# Designing an antibody Fv against a bacterial carrier domain

How can an antibody cover a greasy patch while also satisfying the charges around it? This site on a bacterial carrier domain-containing protein sets a phenylalanine and a valine among aspartates and small polar residues, with an arginine nearby. Burying nonpolar surface releases water favorably, but burying a charge without a partner is costly.

Target sequence: MAFLDQAAKEARAELPDRNSSLFLSGVLDSFTLVDFVTLLESECNIKIDDTDLRPENFDTISKVEDFIRRTRGTQ

Starting Fv: VH: QVQLVQSGGGVVQPGRSLKLSCLASGYNPDSSYLNWVKQRPGRGLEWIGRINFGSGLTHYNQDFKDRFTISRDKSKNTLYLQMNSLRPEDTAVYYCARYDGRPLPDWGQGTLVTVSS VL: DIQMTQSPSTLSASVGDRVTITCKASENIENLLSWYQQKPGKAPKLLIYGASTLQTGVPSRFSGSGSGTDFTLTISSLQPDDFATYYCGQSYLLPLTFGQGTKVEVK

Co-folded model of the target and the binder:
């Protein structure tokens, strides 16, 4: 999760807890989400469909983890 | 302070290619996304795609990704749009625009591309 | 993709009028809506972002409101410099999408 730590630093914010919004905190936005997902695909060896690139799927650390788990289960 | 200066447009025949340029200055390019936006006469604004200038990662509007390629040259601080297999409906003004967390505060002056036989 | 619908398409007004332009998103975009002004032969100019935040250098007669799906741009007292075309745009989801535009013209 080095990407999220760096994004939080650039937003001059702390990384929020596991259930706090990554989008409202400014850690992610629609532009940075695409880069984050590209990193997730590489590091987790998964494919993420463009139709899943929505804030509600990645808005918290817990949601990111749940999404990865579900995606690995269908791959 | 931020400046986006465009070049490379013109009149071309259908089926040909063009490469547009957008020279950026006045900010740290590694911390911004640069975008291409199309505006046809009498039609609104269409987002083509963007590039993370630092990493080179791109994302495209599905409508354009088969024929248009976004790239950059970090040593020249220049953004490019490669347009292939041009059609009459590609006749438009093309803008480069910067995303810095705010939605497109800085725009280039626009480049006219005319595709006609 | 999120569709943005502006109304009206064209608006005739006089200097001094209060002008209201609306923008509707096809789904909830929170407050991630922007307004742009464009004059013939010029690039769009960002007026408002975050639904209601004025960009630096924009006159205070411009204001924005709304959240979710329904948004409004208001010009409290129209000036000669304000005759232009206005676009809304959303940055909640890529691709970025824009309204079809509202032309504000002399009555």
């Amino acid at each position: 999760m080095a990407f999220l730590d760096q994004a939080a630093k650039e937003a001059r914010a702390e990384l929020p807890d596991r259930n706090s919004s990554l989008f409202l905190s400014g850690v992610l936005d629609s532009f940075t989400l695409v880069d984050f997902v590209t990193l997730l695909e590489s590091e987790c060896n998964i494919k993420i469909d463009d139709t899943d690139l929505r804030p509600e799927n990645f808005d918290t650390i817990s949601k990111v983890e749940d999404f990865i788990r579900r995606t690995r289960g269908t791959q | 302070q931020v400046q986006l200066v465009q070049s490379g447009g013109g009149v071309v025949q259908p089926g040909r290619s063009l490469k547009l340029s957008c020279l950026a200055s006045g900010y740290n390019p590694d911390s911004s996304y640069l975008n291409w936006v199309k505006q046809r006469p009498g039609r609104g604004l269409e987002w083509i795609g963007r590039i993370n200038f630092g990493s080179g990662l791109t994302h495209y509007n599905q409508d354009f990704k088969d024929r248009f390629t976004i790239s950059r040259d970090k040593s020249k601080n220049t953004l490019y749009l490669q347009m292939n297999s041009l059609r009459p409906e590609d006749t438009a003004v093309y803008y480069c625009a910067r995303y810095d967390g705010r939605p497109l505060p800085d725009w280039g002056q626009g480049t006219l591309v005319t595709v006609s036989s | 993709d999120i569709q943005m619908t502006q109304s009206p398409s064209t608006l005739s007004a006089s200097v001094g009028d209060r002008v209201t332009i609306t923008c509707k998103a096809s789904e909830n975009i929170e407050n991630l809506l922007s307004w742009y002004q464009q004059k013939p032969g010029k690039a769009p100019k960002l007026l408002i972002y975050g639904a209601s935040t004025l960009q630096t250098g924009v006159p205070s007669r411009f204001s924005g409101s709304g959240s979710g799906t329904d948004f409004t741009l208001t010009i409290s007292s129209l000036q000669p410099d304000d005759f232009a075309t206005y676009y809304c745009g959303q940055s909640y989801l890529l691709p970025l999408t824009f309204g079809q535009g509202t032309k504000v013209e002399v009555k």

Numbering is sequential along each chain rather than following an antibody scheme. Every structure here is modelled, and every effect on binding comes from calculation, not experiment.

Initially, heavy Tyr33, Asn35, Arg50 and Tyr99 and light Leu94 and Leu96 surround target Phe31. Polar heavy-chain groups meet target Asp29 and Asp35, while light Glu27 forms a salt bridge with target Arg54. Each step modifies the incumbent, the best design so far, and is compared with it.

## Step 1. Heavy 101 and light 91

Heavy p.Gly101Asp with light p.Ser91Thr is predicted to be tolerated, without real gain, so the incumbent stays. Heavy Gly101, in CDR-H3, only grazes target Asp29, and aspartate makes no stable contact. In CDR-L3, light Thr91 keeps serine's hydrogen bond to target Ser30, which uses the binder's backbone and so need not depend on the side chain.

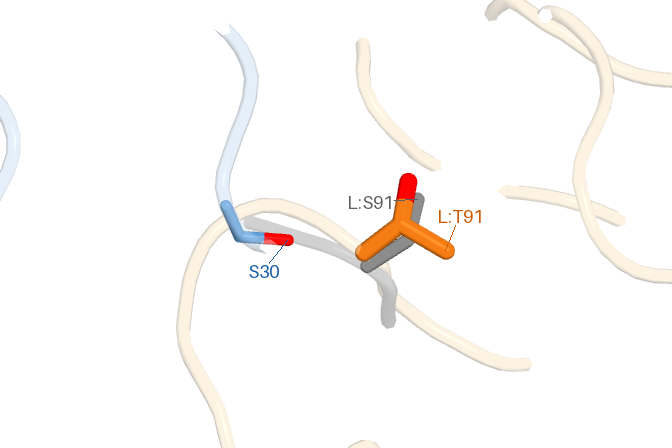
Light p.Ser91Thr beside target Ser30, with the old side chain gray, the new one orange and target residues blue. Throughout, dashed lines are the polar contacts of just the one model drawn; the discussion ignores those that don't recur across predictions.

## Step 2. Heavy 50

Heavy p.Arg50Tyr comes out behind in the prediction and is dropped. In CDR-H2, arginine forms a salt bridge with target Asp35, hydrogen-bonds to the Phe31 backbone and lies against Phe31 and Val34. Losing its charge may matter here, but the variant cannot be placed reliably enough to tell.

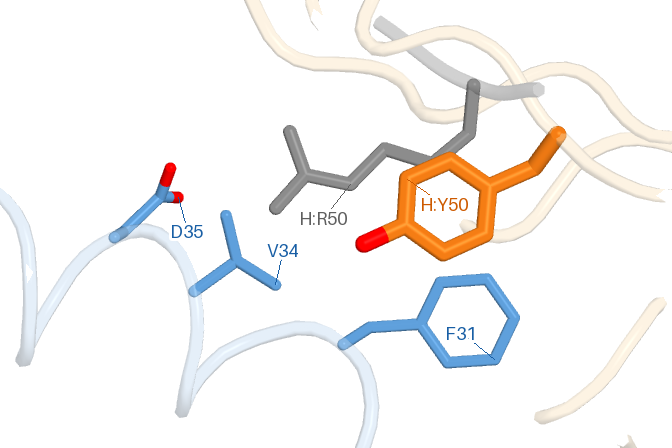
Heavy p.Arg50Tyr with target Phe31, Val34 and Asp35.

## Step 3. Heavy 99

The calculation disfavors heavy p.Tyr99Phe, leaving the incumbent in place. This CDR-H3 tyrosine rests against target Asp29 and Phe31 and hydrogen-bonds to Asp29. Phenylalanine lacks only the hydroxyl, which suggests that this bond matters, although the new binding geometry is uncertain.

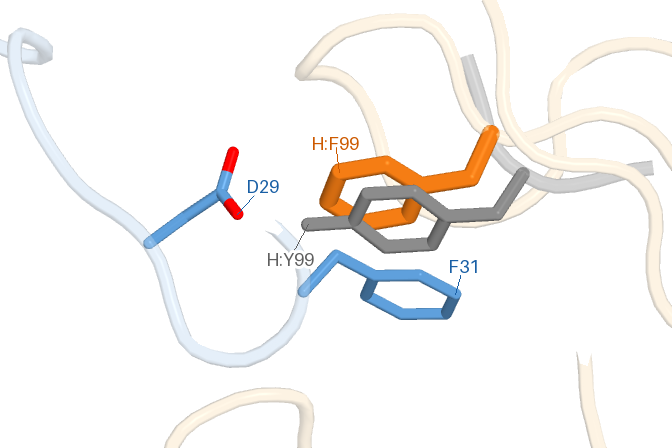
Heavy p.Tyr99Phe with target Asp29 and Phe31.

## Step 4. Heavy 99 and light 27

Pairing heavy p.Tyr99Phe with light p.Glu27Arg is predicted to be severely damaging, and both are discarded. Besides removing the hydroxyl, it replaces the CDR-L1 partner of target Arg54 with a like charge. Repulsion could deepen the loss, but no dependable model of the complex emerges.

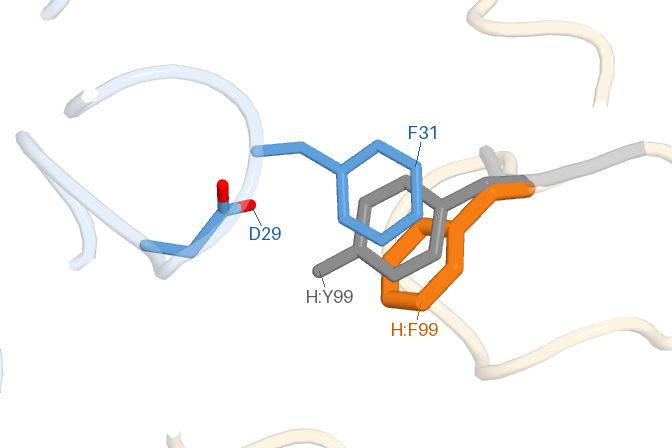
Heavy p.Tyr99Phe near target Asp29 and Phe31, with the variant laid onto the earlier design's pose.

## Step 5. Light 32

Light p.Leu32Asp is predicted to boost binding and enters the incumbent. It exchanges a hydrophobic CDR-L1 side chain for a small acidic one. Neither touches the target consistently, so the contacts do not explain the gain.

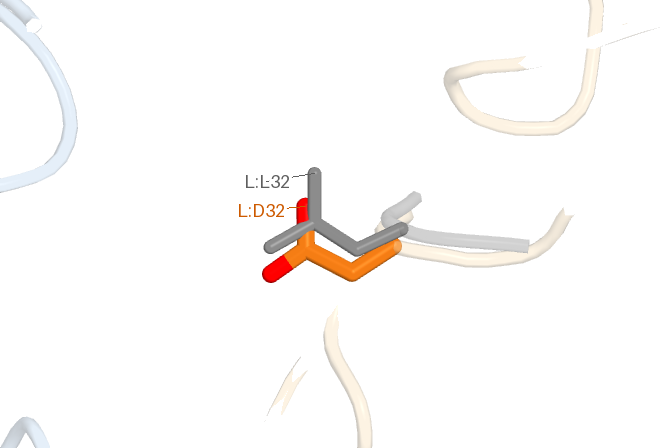
Light p.Leu32Asp, with no target residue close enough to draw.

## Step 6. Heavy 99 and 101

Heavy p.Tyr99Phe with heavy p.Gly101Asn falls far behind in the prediction and is rejected. The hydroxyl that binds target Asp29 is again missing, and the glycine skirting that aspartate gains a side chain. With the variant's placement unresolved, asparagine's share of the loss is unclear.

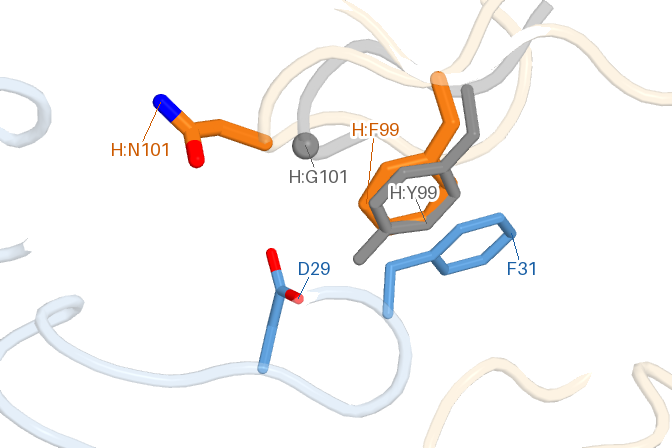
Heavy p.Tyr99Phe and p.Gly101Asn with target Asp29 and Phe31.

## Step 7. Heavy 57 and 101

Predicted binding diminishes sharply with heavy p.Leu57Phe and p.Gly101Leu, so neither is kept. Heavy Leu57, in CDR-H2, lies along target Val34, Asp35 and Thr38, while heavy Gly101 sits at the edge of Asp29. Added bulk could crowd either place, but the model is too uncertain to show which.

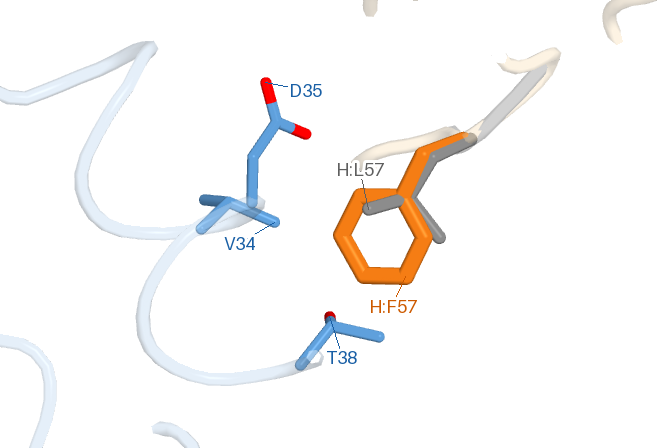
Heavy p.Leu57Phe near target Val34, Asp35 and Thr38, with the variant laid onto the earlier design's pose.

## Step 8. Heavy 50 and light 91

Heavy p.Arg50Tyr together with light p.Ser91Arg is favored by the calculation, and both join the incumbent. Heavy Tyr50 packs against target Phe31, giving up arginine's other contacts, including the Asp35 salt bridge. Light Arg91 keeps the backbone hydrogen bond to target Ser30 and adds a salt bridge to Asp29.

One ion pair thus replaces another, which may explain the contrast with step 2. However, light Asp32 is now present too, and light Arg91 is never tested alone, so the credit belongs to the combination.

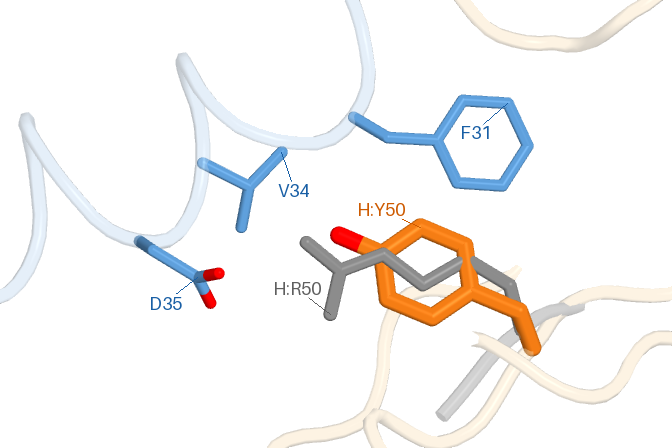
Heavy p.Arg50Tyr with target Phe31, Val34 and Asp35.

## Step 9. Heavy 52

Heavy p.Asn52His is predicted to diminish binding and is set aside. The CDR-H2 asparagine hydrogen-bonds to target Asp35, whereas histidine merely brushes it. Heavy Leu57 also loses contact with target Thr38, suggesting that the larger ring fits this part of the loop poorly.

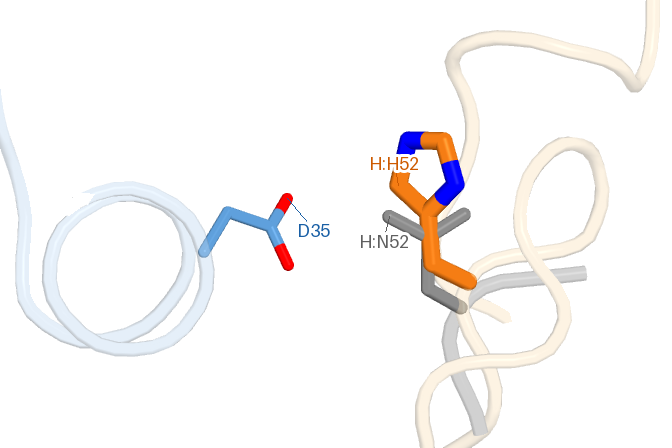
Heavy p.Asn52His beside target Asp35.

## Step 10. Heavy 35 and light 94

The calculation strongly disfavors heavy p.Asn35Leu with light p.Leu94His, and the incumbent stands. Heavy residue 35, in CDR-H1, touches target Phe31 in either form. In CDR-L3, light His94 retains leucine's contact with target Ser30 but loses Phe31. Poorer cover for that ring is a plausible cause, though either substitution could contribute.

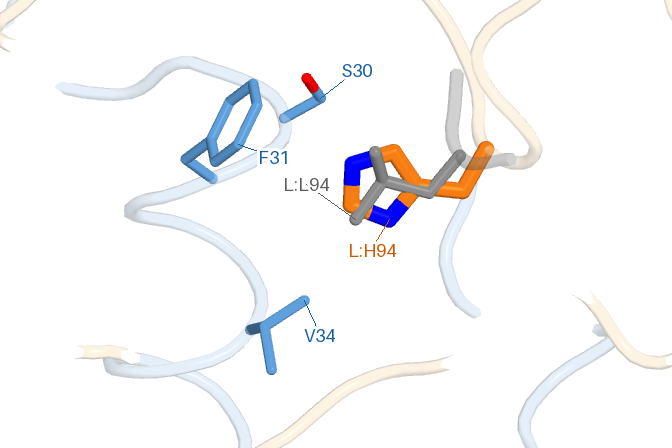
Light p.Leu94His with target Ser30, Phe31 and Val34.

## Step 11. Light 96

Light p.Leu96Ser comes out far behind in the prediction and is not retained. The CDR-L3 leucine presses against target Phe31, while small, polar serine makes no lasting contact. Light Arg91 now touches Phe31 and heavy Tyr50 reaches Val34, but heavy Leu57 loses Thr38. These shifts apparently cannot replace the missing hydrophobic packing.

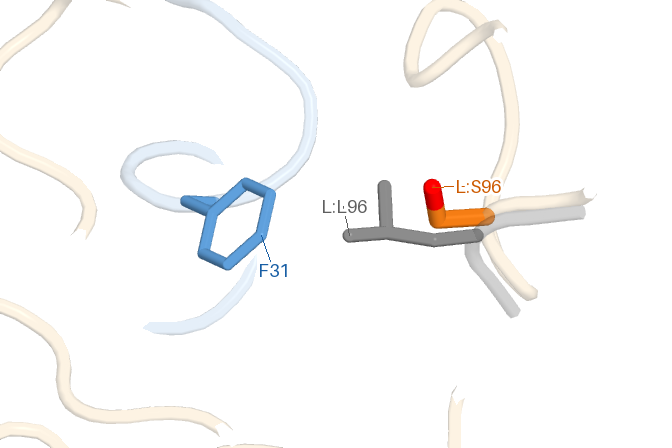
Light p.Leu96Ser beside target Phe31.

## Step 12. Heavy 33

Heavy p.Tyr33Ile is predicted to be very damaging, so tyrosine stays. Its ring, in CDR-H1, spreads across target Phe31, Thr32 and Asp35, and it hydrogen-bonds to Asp35. Isoleucine offers neither a flat face nor a hydroxyl, a likely explanation, although the variant has no trustworthy bound structure.

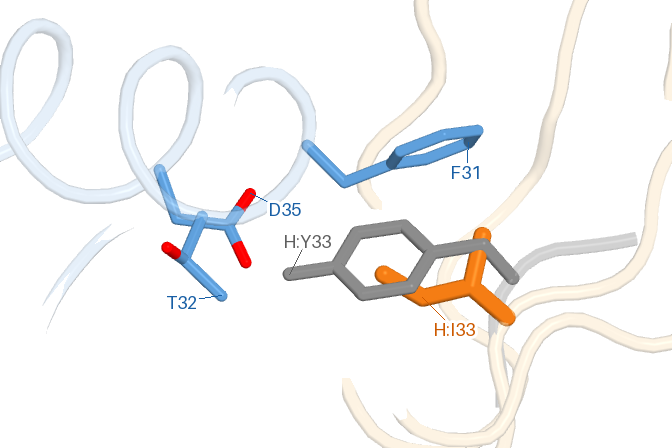
Heavy p.Tyr33Ile with target Phe31, Thr32 and Asp35.

## Step 13. Light 93

Light p.Leu93Ile comes out ahead in the prediction and yields a new incumbent. Both isomers pack against target Arg54 from CDR-L3. Branching nearer the backbone might adjust the fit, but the unchanged contact leaves the reason open.

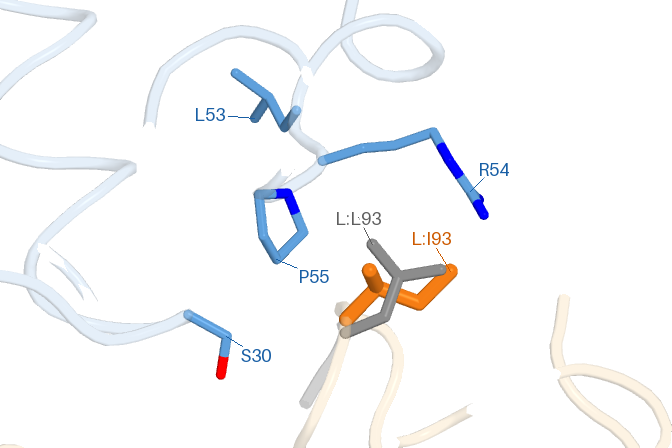
Light p.Leu93Ile with target Ser30, Leu53, Arg54 and Pro55.

## Step 14. Heavy 54

Heavy p.Gly54Lys leaves predicted binding about level and is not adopted. Neither residue at this CDR-H2 position engages the target steadily, so the added positive charge seems to find no acidic partner.

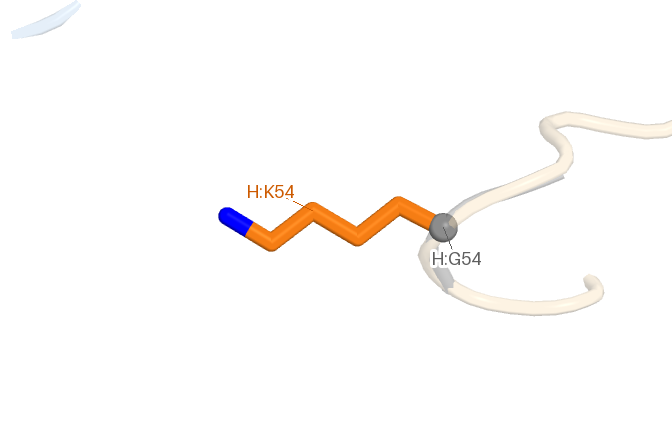
Heavy p.Gly54Lys, with no target residue close enough to draw.

## Step 15. Light 30

The calculation is indifferent to light p.Glu30Gln, and glutamate remains. Both side chains only skim target Leu24 from CDR-L1, so the charge at this peripheral position appears to matter little.

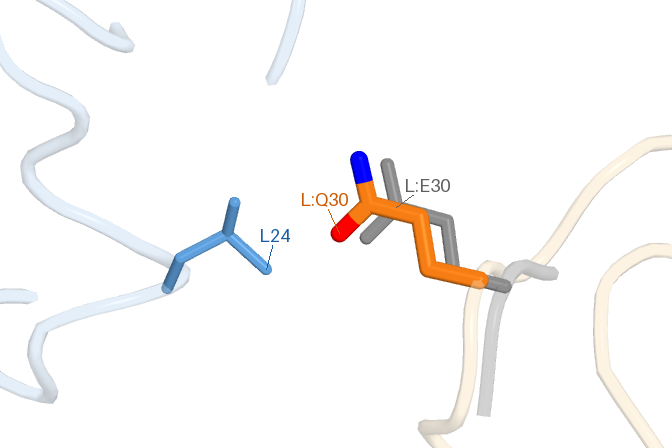
Light p.Glu30Gln beside target Leu24.

## Step 16. Heavy 50

Heavy p.Tyr50Ile is predicted to diminish binding greatly and is discarded. In the incumbent, tyrosine both packs against target Phe31 and hydrogen-bonds to its backbone. Isoleucine preserves only the packing, and new contacts from light Arg91 to target Phe31 and light Ile93 to target Pro55 do not compensate. Since arginine also makes that hydrogen bond, a long side chain with a donor seems to suit this position.

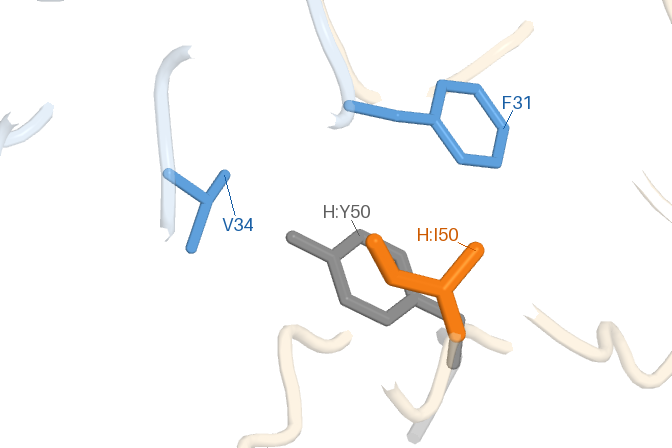
Heavy p.Tyr50Ile with target Phe31 and Val34.

## The resulting design

The best design is the incumbent from step 13, carrying heavy p.Arg50Tyr and light p.Leu32Asp, p.Ser91Arg and p.Leu93Ile. It comes out far ahead of the start in the prediction, with moderate confidence in its modelled interface.

Final Fv: VH: QVQLVQSGGGVVQPGRSLKLSCLASGYNPDSSYLNWVKQRPGRGLEWIGYINFGSGLTHYNQDFKDRFTISRDKSKNTLYLQMNSLRPEDTAVYYCARYDGRPLPDWGQGTLVTVSS VL: DIQMTQSPSTLSASVGDRVTITCKASENIENDLSWYQQKPGKAPKLLIYGASTLQTGVPSRFSGSGSGTDFTLTISSLQPDDFATYYCGQRYILPLTFGQGTKVEVK

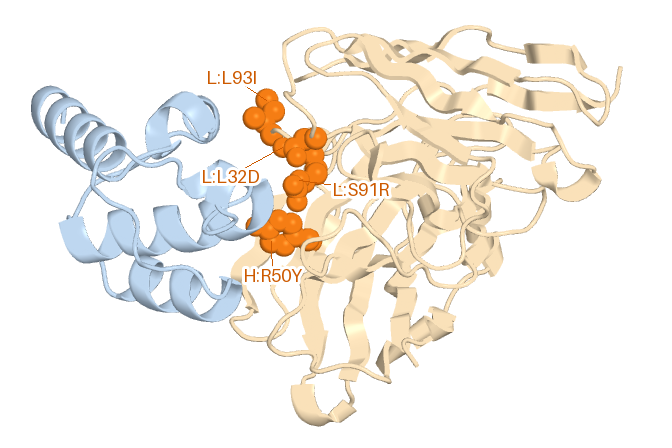
The final complex, with the target pale blue, the binder pale orange and side chains that differ from the start as orange spheres.

## What this target wants from a binder

The predictions favor enclosing target Phe31 with leucines at light 94 and 96 and tyrosines at heavy 33, 50 and 99, alongside heavy Asn35. The tyrosines suit this mixed surface by combining packing with hydrogen bonds, to target Asp35, the Phe31 backbone and Asp29, respectively.

Around that core, they favor a compact amide at heavy 52 for target Asp35 and, in combination with heavy Tyr50, arginine at light 91 for Asp29. Target Arg54 is met by an acid at light 27 and isoleucine at light 93, while heavy Leu57 covers target Val34 and Thr38. Light Asp32 is preferred for reasons the contacts do not reveal.

The calculations argue against removing tyrosine's hydrogen-bonding ability or putting small or polar residues in place of the leucines beside Phe31. Reversing the charge at light 27 and adding bulk at heavy 57 or 101 also merit caution, though these are tested only in pairs.